Side-chain changes in a nanobody against an Lrp/AsnC family regulator

The target was an Lrp/AsnC family transcriptional regulator from Thermoprotei, possibly a single domain of it, and the binder was a 125-residue nanobody. All structures and binding effects reported here were computed, not measured in a laboratory.

Target sequence: MRPEETEPFIKIAAASFIVSTPSGGDKIVAYVILVVEVGREYEVLRKLLEMDVVSEAHVVYGEFDVITKLEVGNLEELEEAVMNIRRIPGVIRSSTLISA

Starting binder: QVQLVESGGGSVQAGGSLRLSCVASGDISRIKTMGWFRQAPGKEREGVAALSTGSGSTYYADSVKGRFTVSLDNAKNTVYLQMNSLKPEDTALYYCAATRSDDPHRLNPEVYLYWGQGTQVTVSA

Co-folded model of the target and the binder:
């Protein structure tokens, strides 16, 4: 890791526009459990933390390597977020658990 | 994005004091933790102090407890590191850092997303 480098400025503003969903509705909460390549846990963690839908992310010990909590407006947004997570370099597998 | 600008570094004799400042700007509403880190020549960057922006809770490395105090001025979006009873061993480049995580390992630099350029602190015997 190179903590001295300035993070690039990310301008991901346009994707947050949701016209058809009233803003007063409850969000869907989901947890995604990740297995990642050895040595890339914090790289993946930082990429997760850059995503607006990610409210929490942690490197963990055990069968899985990273857990992240997502808050999204609907299932379509959840599917998109999960696809984006799976594309993060170093992610081997993911499992999604939707909160009741 | 988030920009962090440190100031207040300098040279001081052992036993002296310095106050570092870090002004945060940009998209700071989601920052949950601010931290101070330092790196001496030939050594790895290490956590010094951290502060939760929500609760105001503070965290310190054992080597600085009782001597250093981290604080936040929300009105100015500025985090301070008050360094008292400085020792030559405190000589380092000091960095301000921020993250969107409230991870319990707040002194681990790997959980931080945004970094300042650093301000030099030199403590002479």
């Amino acid at each position: 890791m190179r903590p001295e480098e300035t993070e690039p400025f990310i301008k991901i503003a346009a994707a947050s526009f949701i016209v058809s969903t009233p803003s007063g509705g409850d969000k869907i909460v989901a947890y995604v459990i990740l297995v990642v390549e050895v040595g890339r846990e914090y790289e993946v963690l930082r990429k997760l933390l850059e995503m607006d839908v990610v409210s929490e992310a942690h490197v963990v010990y055990g069968e899985f390597d990273v857990i992240t909590k997502l808050e999204v407006g609907n299932l379509e947004e959840l599917e998109e977020a999960v696809m984006n997570i799976r594309r993060i370099p170093g992610v081997i597998r993911s499992s999604t658990l939707i909160s009741a | 994005q988030v920009q962090l600008v440190e100031s207040g570094g300098g040279s001081v004799q052992a036993g002296g004091s310095l106050r570092l400042s870090c002004v945060a700007s940009g998209d700071i509403s989601r920052i949950k933790t601010m931290g101070w880190f330092r790196q001496a020549p030939g050594k790895e960057r290490e956590g010094v102090a951290a502060l939760s922006t929500g609760s105001g809770s503070t965290y310190y490395a054992d080597s600085v407890k009782g001597r250093f105090t981290v604080s936040l001025d929300n009105a100015k979006n500025t985090v301070y590191l008050q360094m008292n009873s400085l020792k030559p061993e405190d000589t380092a480049l000091y960095y301000c850092a921020a993250t969107r995580s409230d991870d319990p390992h707040r002194l681990n630099p790997e959980v931080y997303l945004y970094w300042g350029q650093g301000t030099q602190v030199t403590v002479s015997a």

The target's site comprised a helical face (Y42, L45, R46, L49, E50), a loop (M51, D52, V54) and a strand (S55 to H58). The nanobody, numbered sequentially along its chain, met it through the CDR1 and CDR3 loops. Each variant was compared with the parent sequence, the best design up to that point.

Variant 1. With R30M+Y114E, the binder was expected to bind far less tightly. In the parent sequence, R30 of CDR1 lay against target D52 and hydrogen-bonded to its backbone, while Y114 of CDR3 had no lasting contact. The variant could not be placed reliably on the target. Methionine lacks arginine's hydrogen-bond donors and glutamate adds negative charge, but the two effects could not be separated.

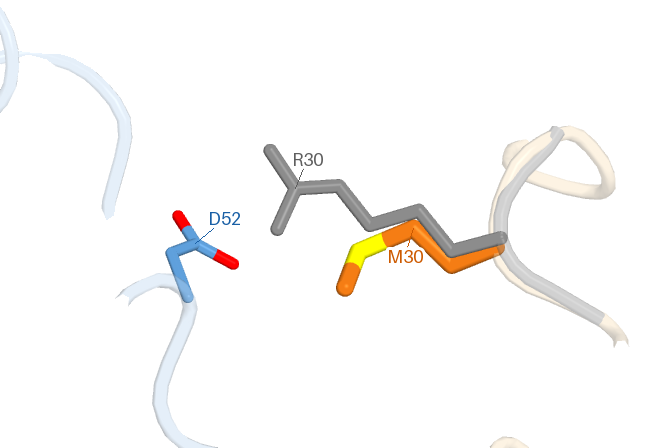
R30M near target D52, overlaid on the parent pose, with the old side chain gray, the new one orange and target residues blue. Throughout, dashed lines are the polar contacts of just the one model drawn; some don't hold up in repeat predictions, and the text doesn't count them.

Variant 2. Once T99D+E110Q was introduced into CDR3, predicted binding decreased sharply. T99 had only grazed target L49. E110 had rested on target Y42, formed a salt bridge with R46 and hydrogen-bonded to it through its own backbone. No dependable pose emerged. Neutral glutamine cannot keep the salt bridge, and aspartate may be ill suited near a leucine, so either change could have contributed.

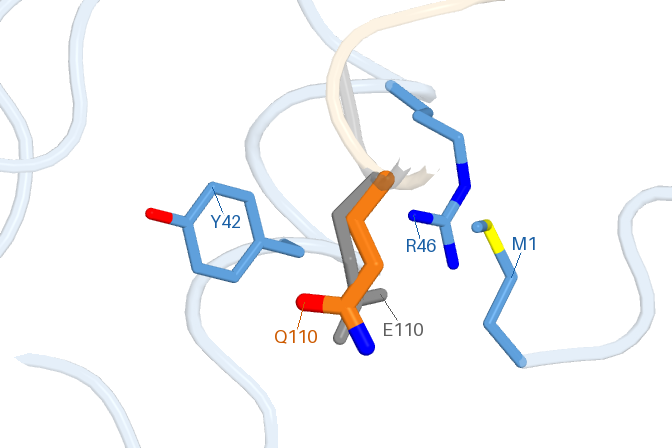
E110Q overlaid on the parent pose, with target M1, Y42 and R46.

Variant 3. The binder was modified through V111A+Y114R in CDR3, and its predicted affinity rose. V111 had packed against target Y42 and L45, whereas the smaller alanine kept only Y42. R114, like the tyrosine before it, had no stable partner in this model. The pose shifted: binder R30 gained packing on target S55, and K32 traded a hydrogen bond to the S55 backbone for packing and a salt bridge with E56, while L113 left R46. The gain may have come from this reseating, though neither change could be credited alone. This variant became the parent sequence.

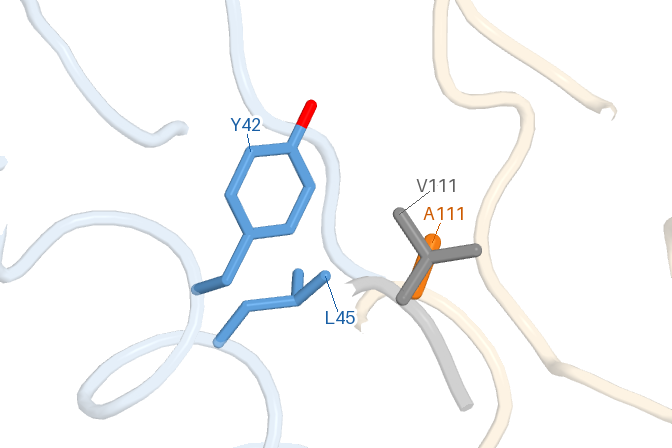
V111A with target Y42 and L45.

Variant 4. Computationally, the binder carrying R30H bound much less favorably than the parent sequence. R30 had by now both a backbone hydrogen bond and a salt bridge with target D52, as well as its packing on S55. Histidine merely brushed S55 and E71, and binder R100 lost contacts with M51 and S55. A shorter, mostly neutral side chain probably could not reach and pair with the acidic loop.

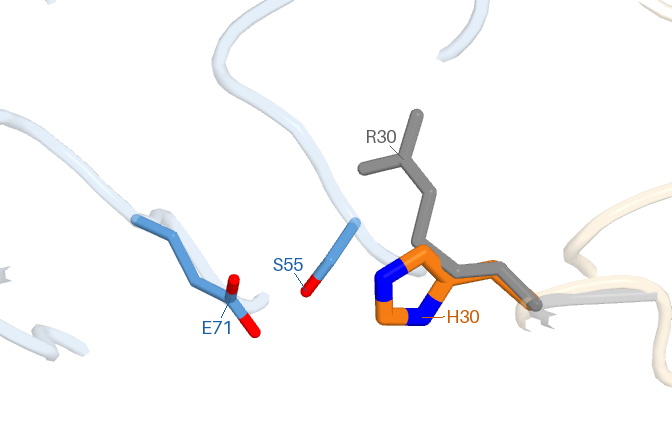
R30H with target S55 and E71, the parent binder overlaid on the new pose.

Variant 5. With R100P, the binder was expected to bind much more weakly. R100 of CDR3 had hydrogen-bonded to the backbone of target L49, M51, V54 and S55, packed on L49 and S55, and paired main chain to main chain with A57. Proline, which has no donor in either side chain or backbone, kept only the L49 packing. Binder R30 also lost its bonds to D52, although it gained one to the V54 backbone. R100 thus appeared to anchor CDR3 where the target's helix leads into the strand.

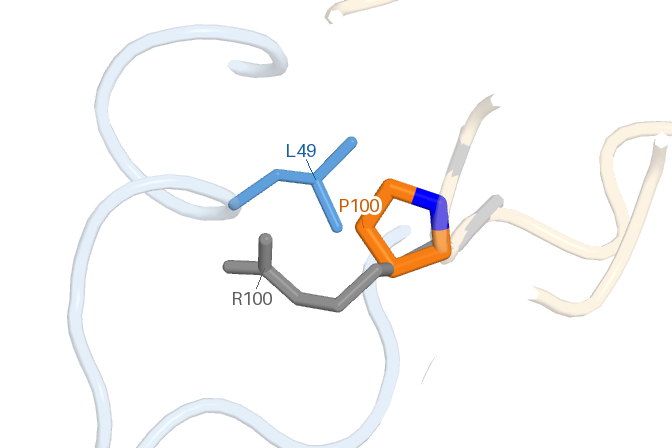
R100P with target L49, the parent binder overlaid on the new pose.

Variant 6. Once L113H was introduced into CDR3, predicted binding increased. Leucine had packed against target L49 and E50, and histidine retained only L49. Binder P104 and H105 also lost their contacts with target Y61. A more polar side chain might suit the border between hydrophobic L49 and acidic E50, but the contacts did not explain the gain. L113H was carried forward in the parent sequence alongside V111A+Y114R.

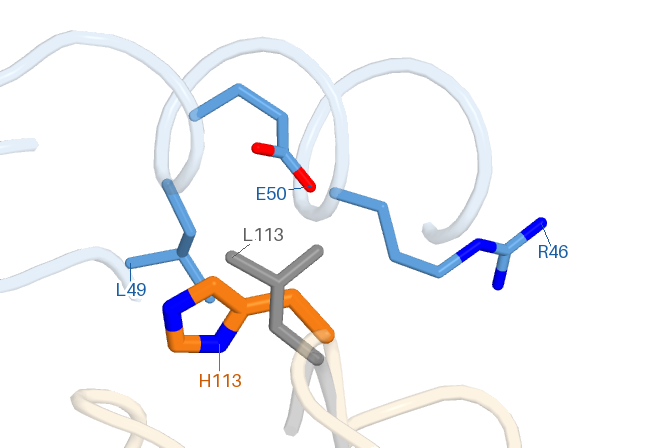
L113H with target R46, L49 and E50.

Variant 7. The binder was modified through R30F, and its predicted affinity fell steeply. The arginine had bonded to the backbone of target D52 and V54, paired with the D52 charge and leaned on S55. With phenylalanine, no convincing complex was obtained. Together with the methionine and histidine variants, this suggested that the position needed positive charge and hydrogen-bond donors, for which bulk was no substitute.

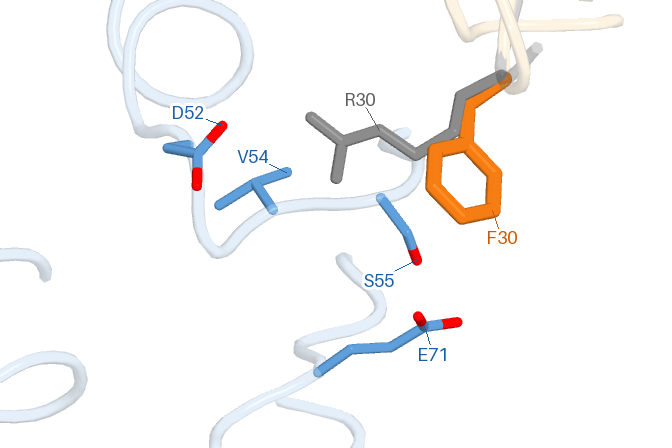
R30F overlaid on the parent pose, with target D52, V54, S55 and E71.

Variant 8. Computationally, the binder carrying T99V compared very unfavorably with the parent sequence. Threonine had made only glancing contact with target L49, yet valine, of nearly the same shape, left the binding pose uncertain. The interface contacts did not account for this. The threonine hydroxyl may have helped to hold CDR3 in shape.

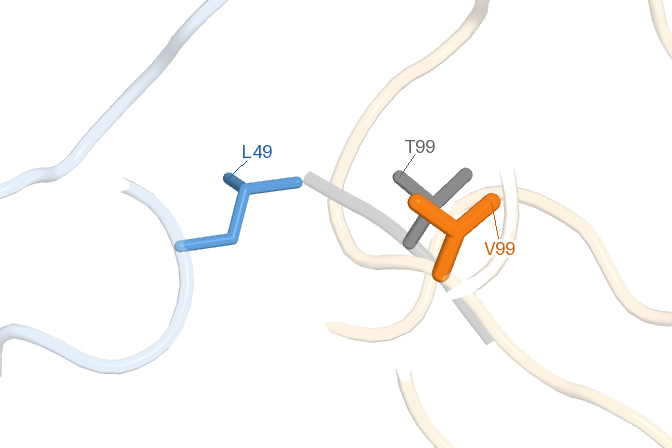
T99V with target L49.

Variant 9. With R100S+A111I, the binder was expected to bind far less tightly. Serine lost all of R100's hydrogen bonds to the target backbone and scarcely reached L49. Isoleucine packed on target Y42, as alanine had. In CDR1, the salt bridges from R30 to target D52 and from K32 to E56 also disappeared. Loss of the long arginine was the likelier cause, given variant 5, although a cost from the larger residue at 111 could not be excluded.

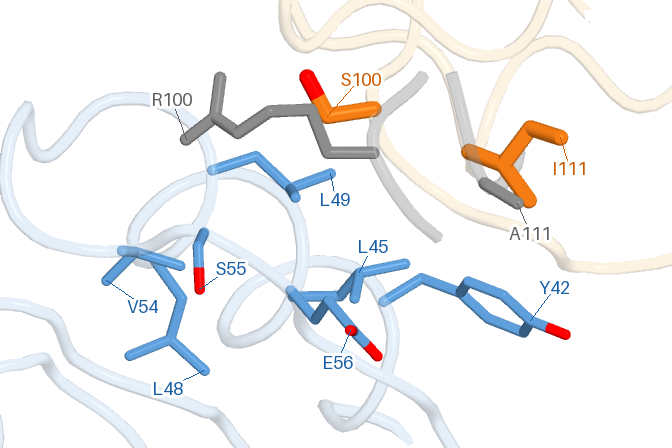
R100S+A111I with target Y42, L45, L48, L49, V54, S55 and E56.

Variant 10. Once D103S+E110W was introduced into CDR3, predicted binding dropped markedly. Both original residues had packed on target Y42, with D103 also hydrogen-bonding to it and E110 pairing with R46. The variant had no well-defined pose. Serine may have been too short to replace the aspartate, while tryptophan removed the charge facing R46 and may have crowded Y42. Their separate costs were unknown.

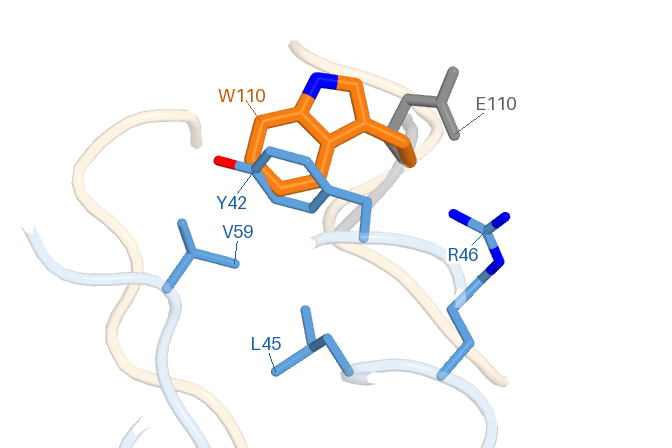
E110W overlaid on the parent pose, with target Y42, L45, R46 and V59.

Variant 11. The binder was modified through S101Y in CDR3, and its predicted affinity fell by a wide margin. Serine had packed on target L45 and hydrogen-bonded to the A57 backbone. Tyrosine touched more of the target, lying against Y42, L45, A57 and H58 and bonding to the V59 backbone. However, the pose shifted, and binder R30 lost its D52 salt bridge and S55 packing while K32 lost its packing on E56. The ring apparently won local contact at the expense of the fit of CDR1.

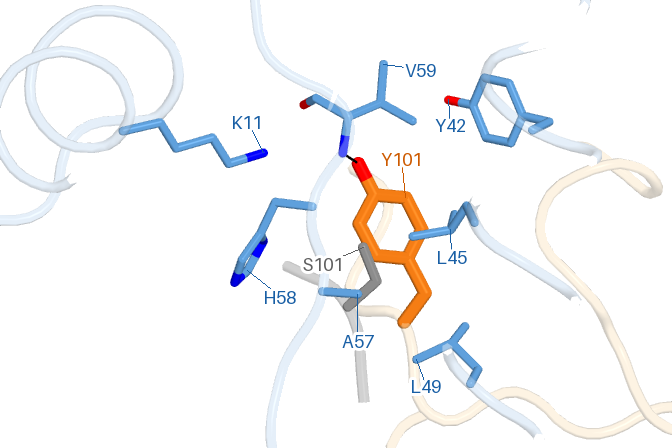
S101Y with target K11, Y42, L45, L49, A57, H58 and V59.

Variant 12. Computationally, the binder carrying T99S+D103H bound far less favorably. T99 had sat at the fringe of target L49, and D103 had packed and hydrogen-bonded against Y42. No reliable pose was found. Histidine may have fitted poorly against the tyrosine. Serine kept a hydroxyl at 99 but lacked threonine's methyl group, which might also have mattered, although this pair could not establish it.

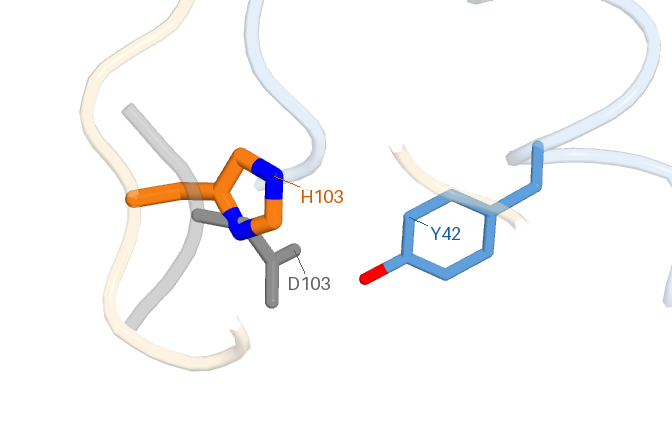
D103H overlaid on the parent pose, with target Y42.

Variant 13. With Y112R, the binder was expected to bind much less tightly. This CDR3 tyrosine had only skimmed target R46, and the variant could not be positioned with confidence. So slight a contact did not explain the loss. The ring may have supported the loop's fold, or the new positive charge may have been unwelcome near R46.

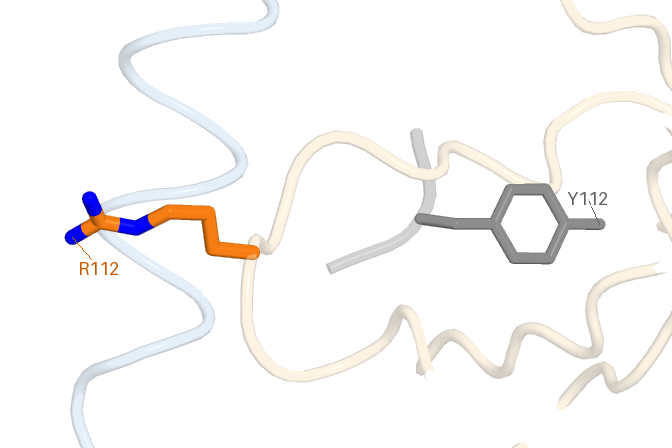
Y112R overlaid on the parent pose, with no target residue close enough to be drawn.

Variant 14. Once E110Q+R114Y was introduced, predicted binding decreased greatly. Glutamine preserved the packing on target Y42 and the backbone hydrogen bond to R46, but not the salt bridge. R114 had formed a salt bridge with target E50 in the current parent sequence, and restoring tyrosine left no persistent contact there. Binder R100 also lost its bonds to M51 and S55, and new packing of P104 on Y61 and N108 on Y42 did not compensate. The result pointed to charge pairing along the helix, without showing which pair mattered more.

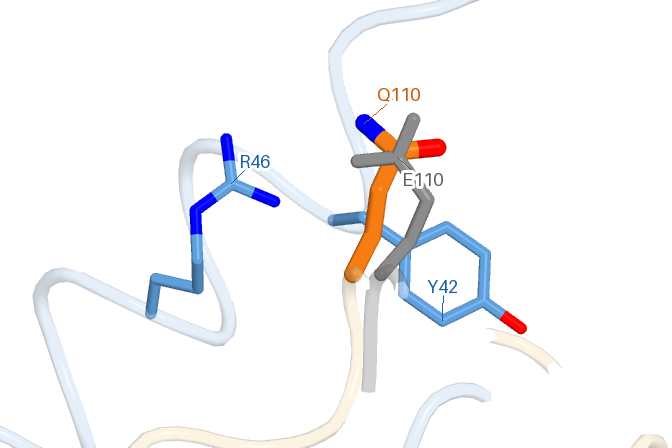
E110Q with target Y42 and R46.

Variant 15. The binder was modified through D102F+D103F in CDR3, and its predicted affinity fell sharply. F102 retained the aspartate's backbone hydrogen bond and packing with target H58. F103, however, lost both the hydrogen bond and the packing with Y42 and only brushed H58. The visible damage was therefore at 103, although removing both charges may also have altered the loop.

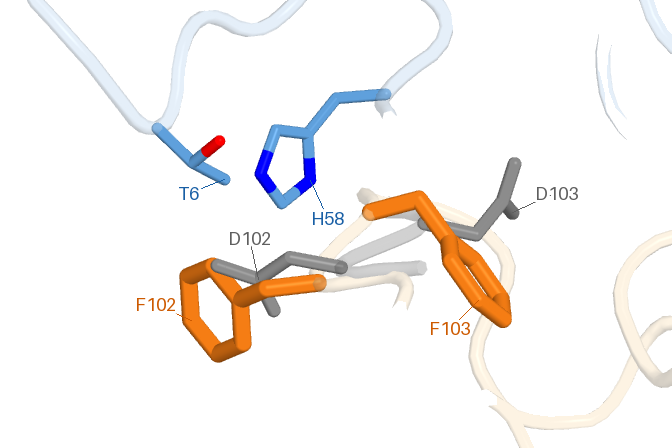
D102F+D103F with target T6 and H58, the parent binder overlaid on the new pose.

Variant 16. Computationally, the binder carrying T99A+Y112F compared very poorly with the parent sequence. T99 and Y112 had been in marginal contact with target L49 and R46, respectively, and the variant gave no trustworthy pose. Each change removed a hydroxyl that might have stabilized CDR3 internally. The contacts offered no explanation, and neither change could be singled out.

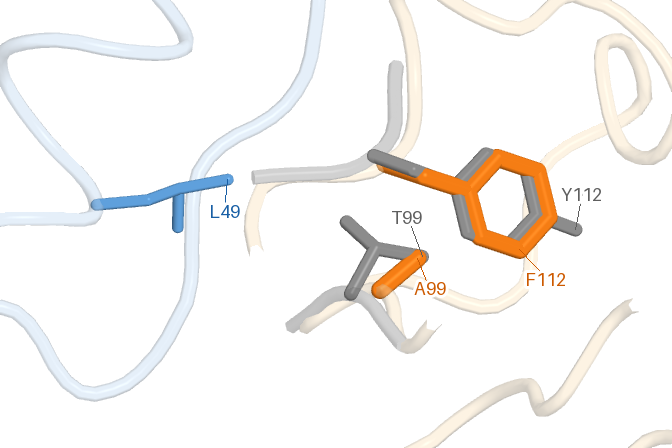
T99A+Y112F overlaid on the parent pose, with target L49.

The best design was variant 6, which differed from the start by V111A+L113H+Y114R. It was predicted to bind far better than the starting nanobody, with moderate confidence in the modelled interface.

Final binder: QVQLVESGGGSVQAGGSLRLSCVASGDISRIKTMGWFRQAPGKEREGVAALSTGSGSTYYADSVKGRFTVSLDNAKNTVYLQMNSLKPEDTALYYCAATRSDDPHRLNPEAYHRWGQGTQVTVSA

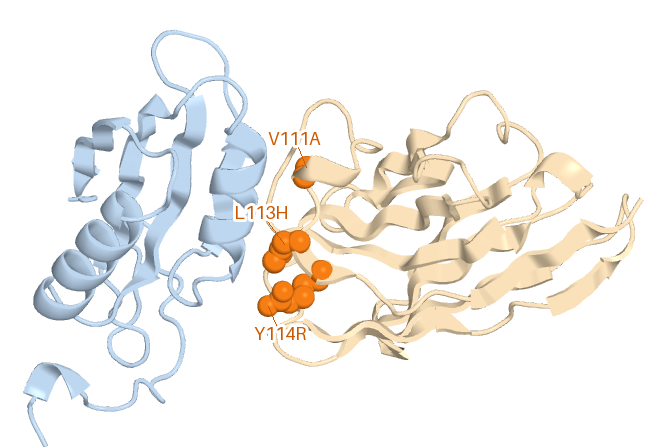
The final complex, with the target pale blue, the binder pale orange and the side chains that differ from the start as orange spheres.

For this target, the predictions favored long, positive hydrogen-bond donors at binder positions 30 and 100: R30 against target D52, and R100 against the backbone from L49 to S55. K32 added a salt bridge with E56. Along the helix, they favored complementary charges, E110 opposite R46 and R114 opposite E50, with D103 hydrogen-bonding to Y42, although these were only changed in combinations. Small residues suited the surface around Y42 and L45, namely serine at 101 and, less certainly, alanine at 111, while histidine was preferred to leucine at 113 beside L49. The predictions argued against replacing either anchoring arginine, neutralizing the acidic CDR3 residues or placing a large ring at 101. They also favored keeping T99 and Y112, despite how little either touched the target.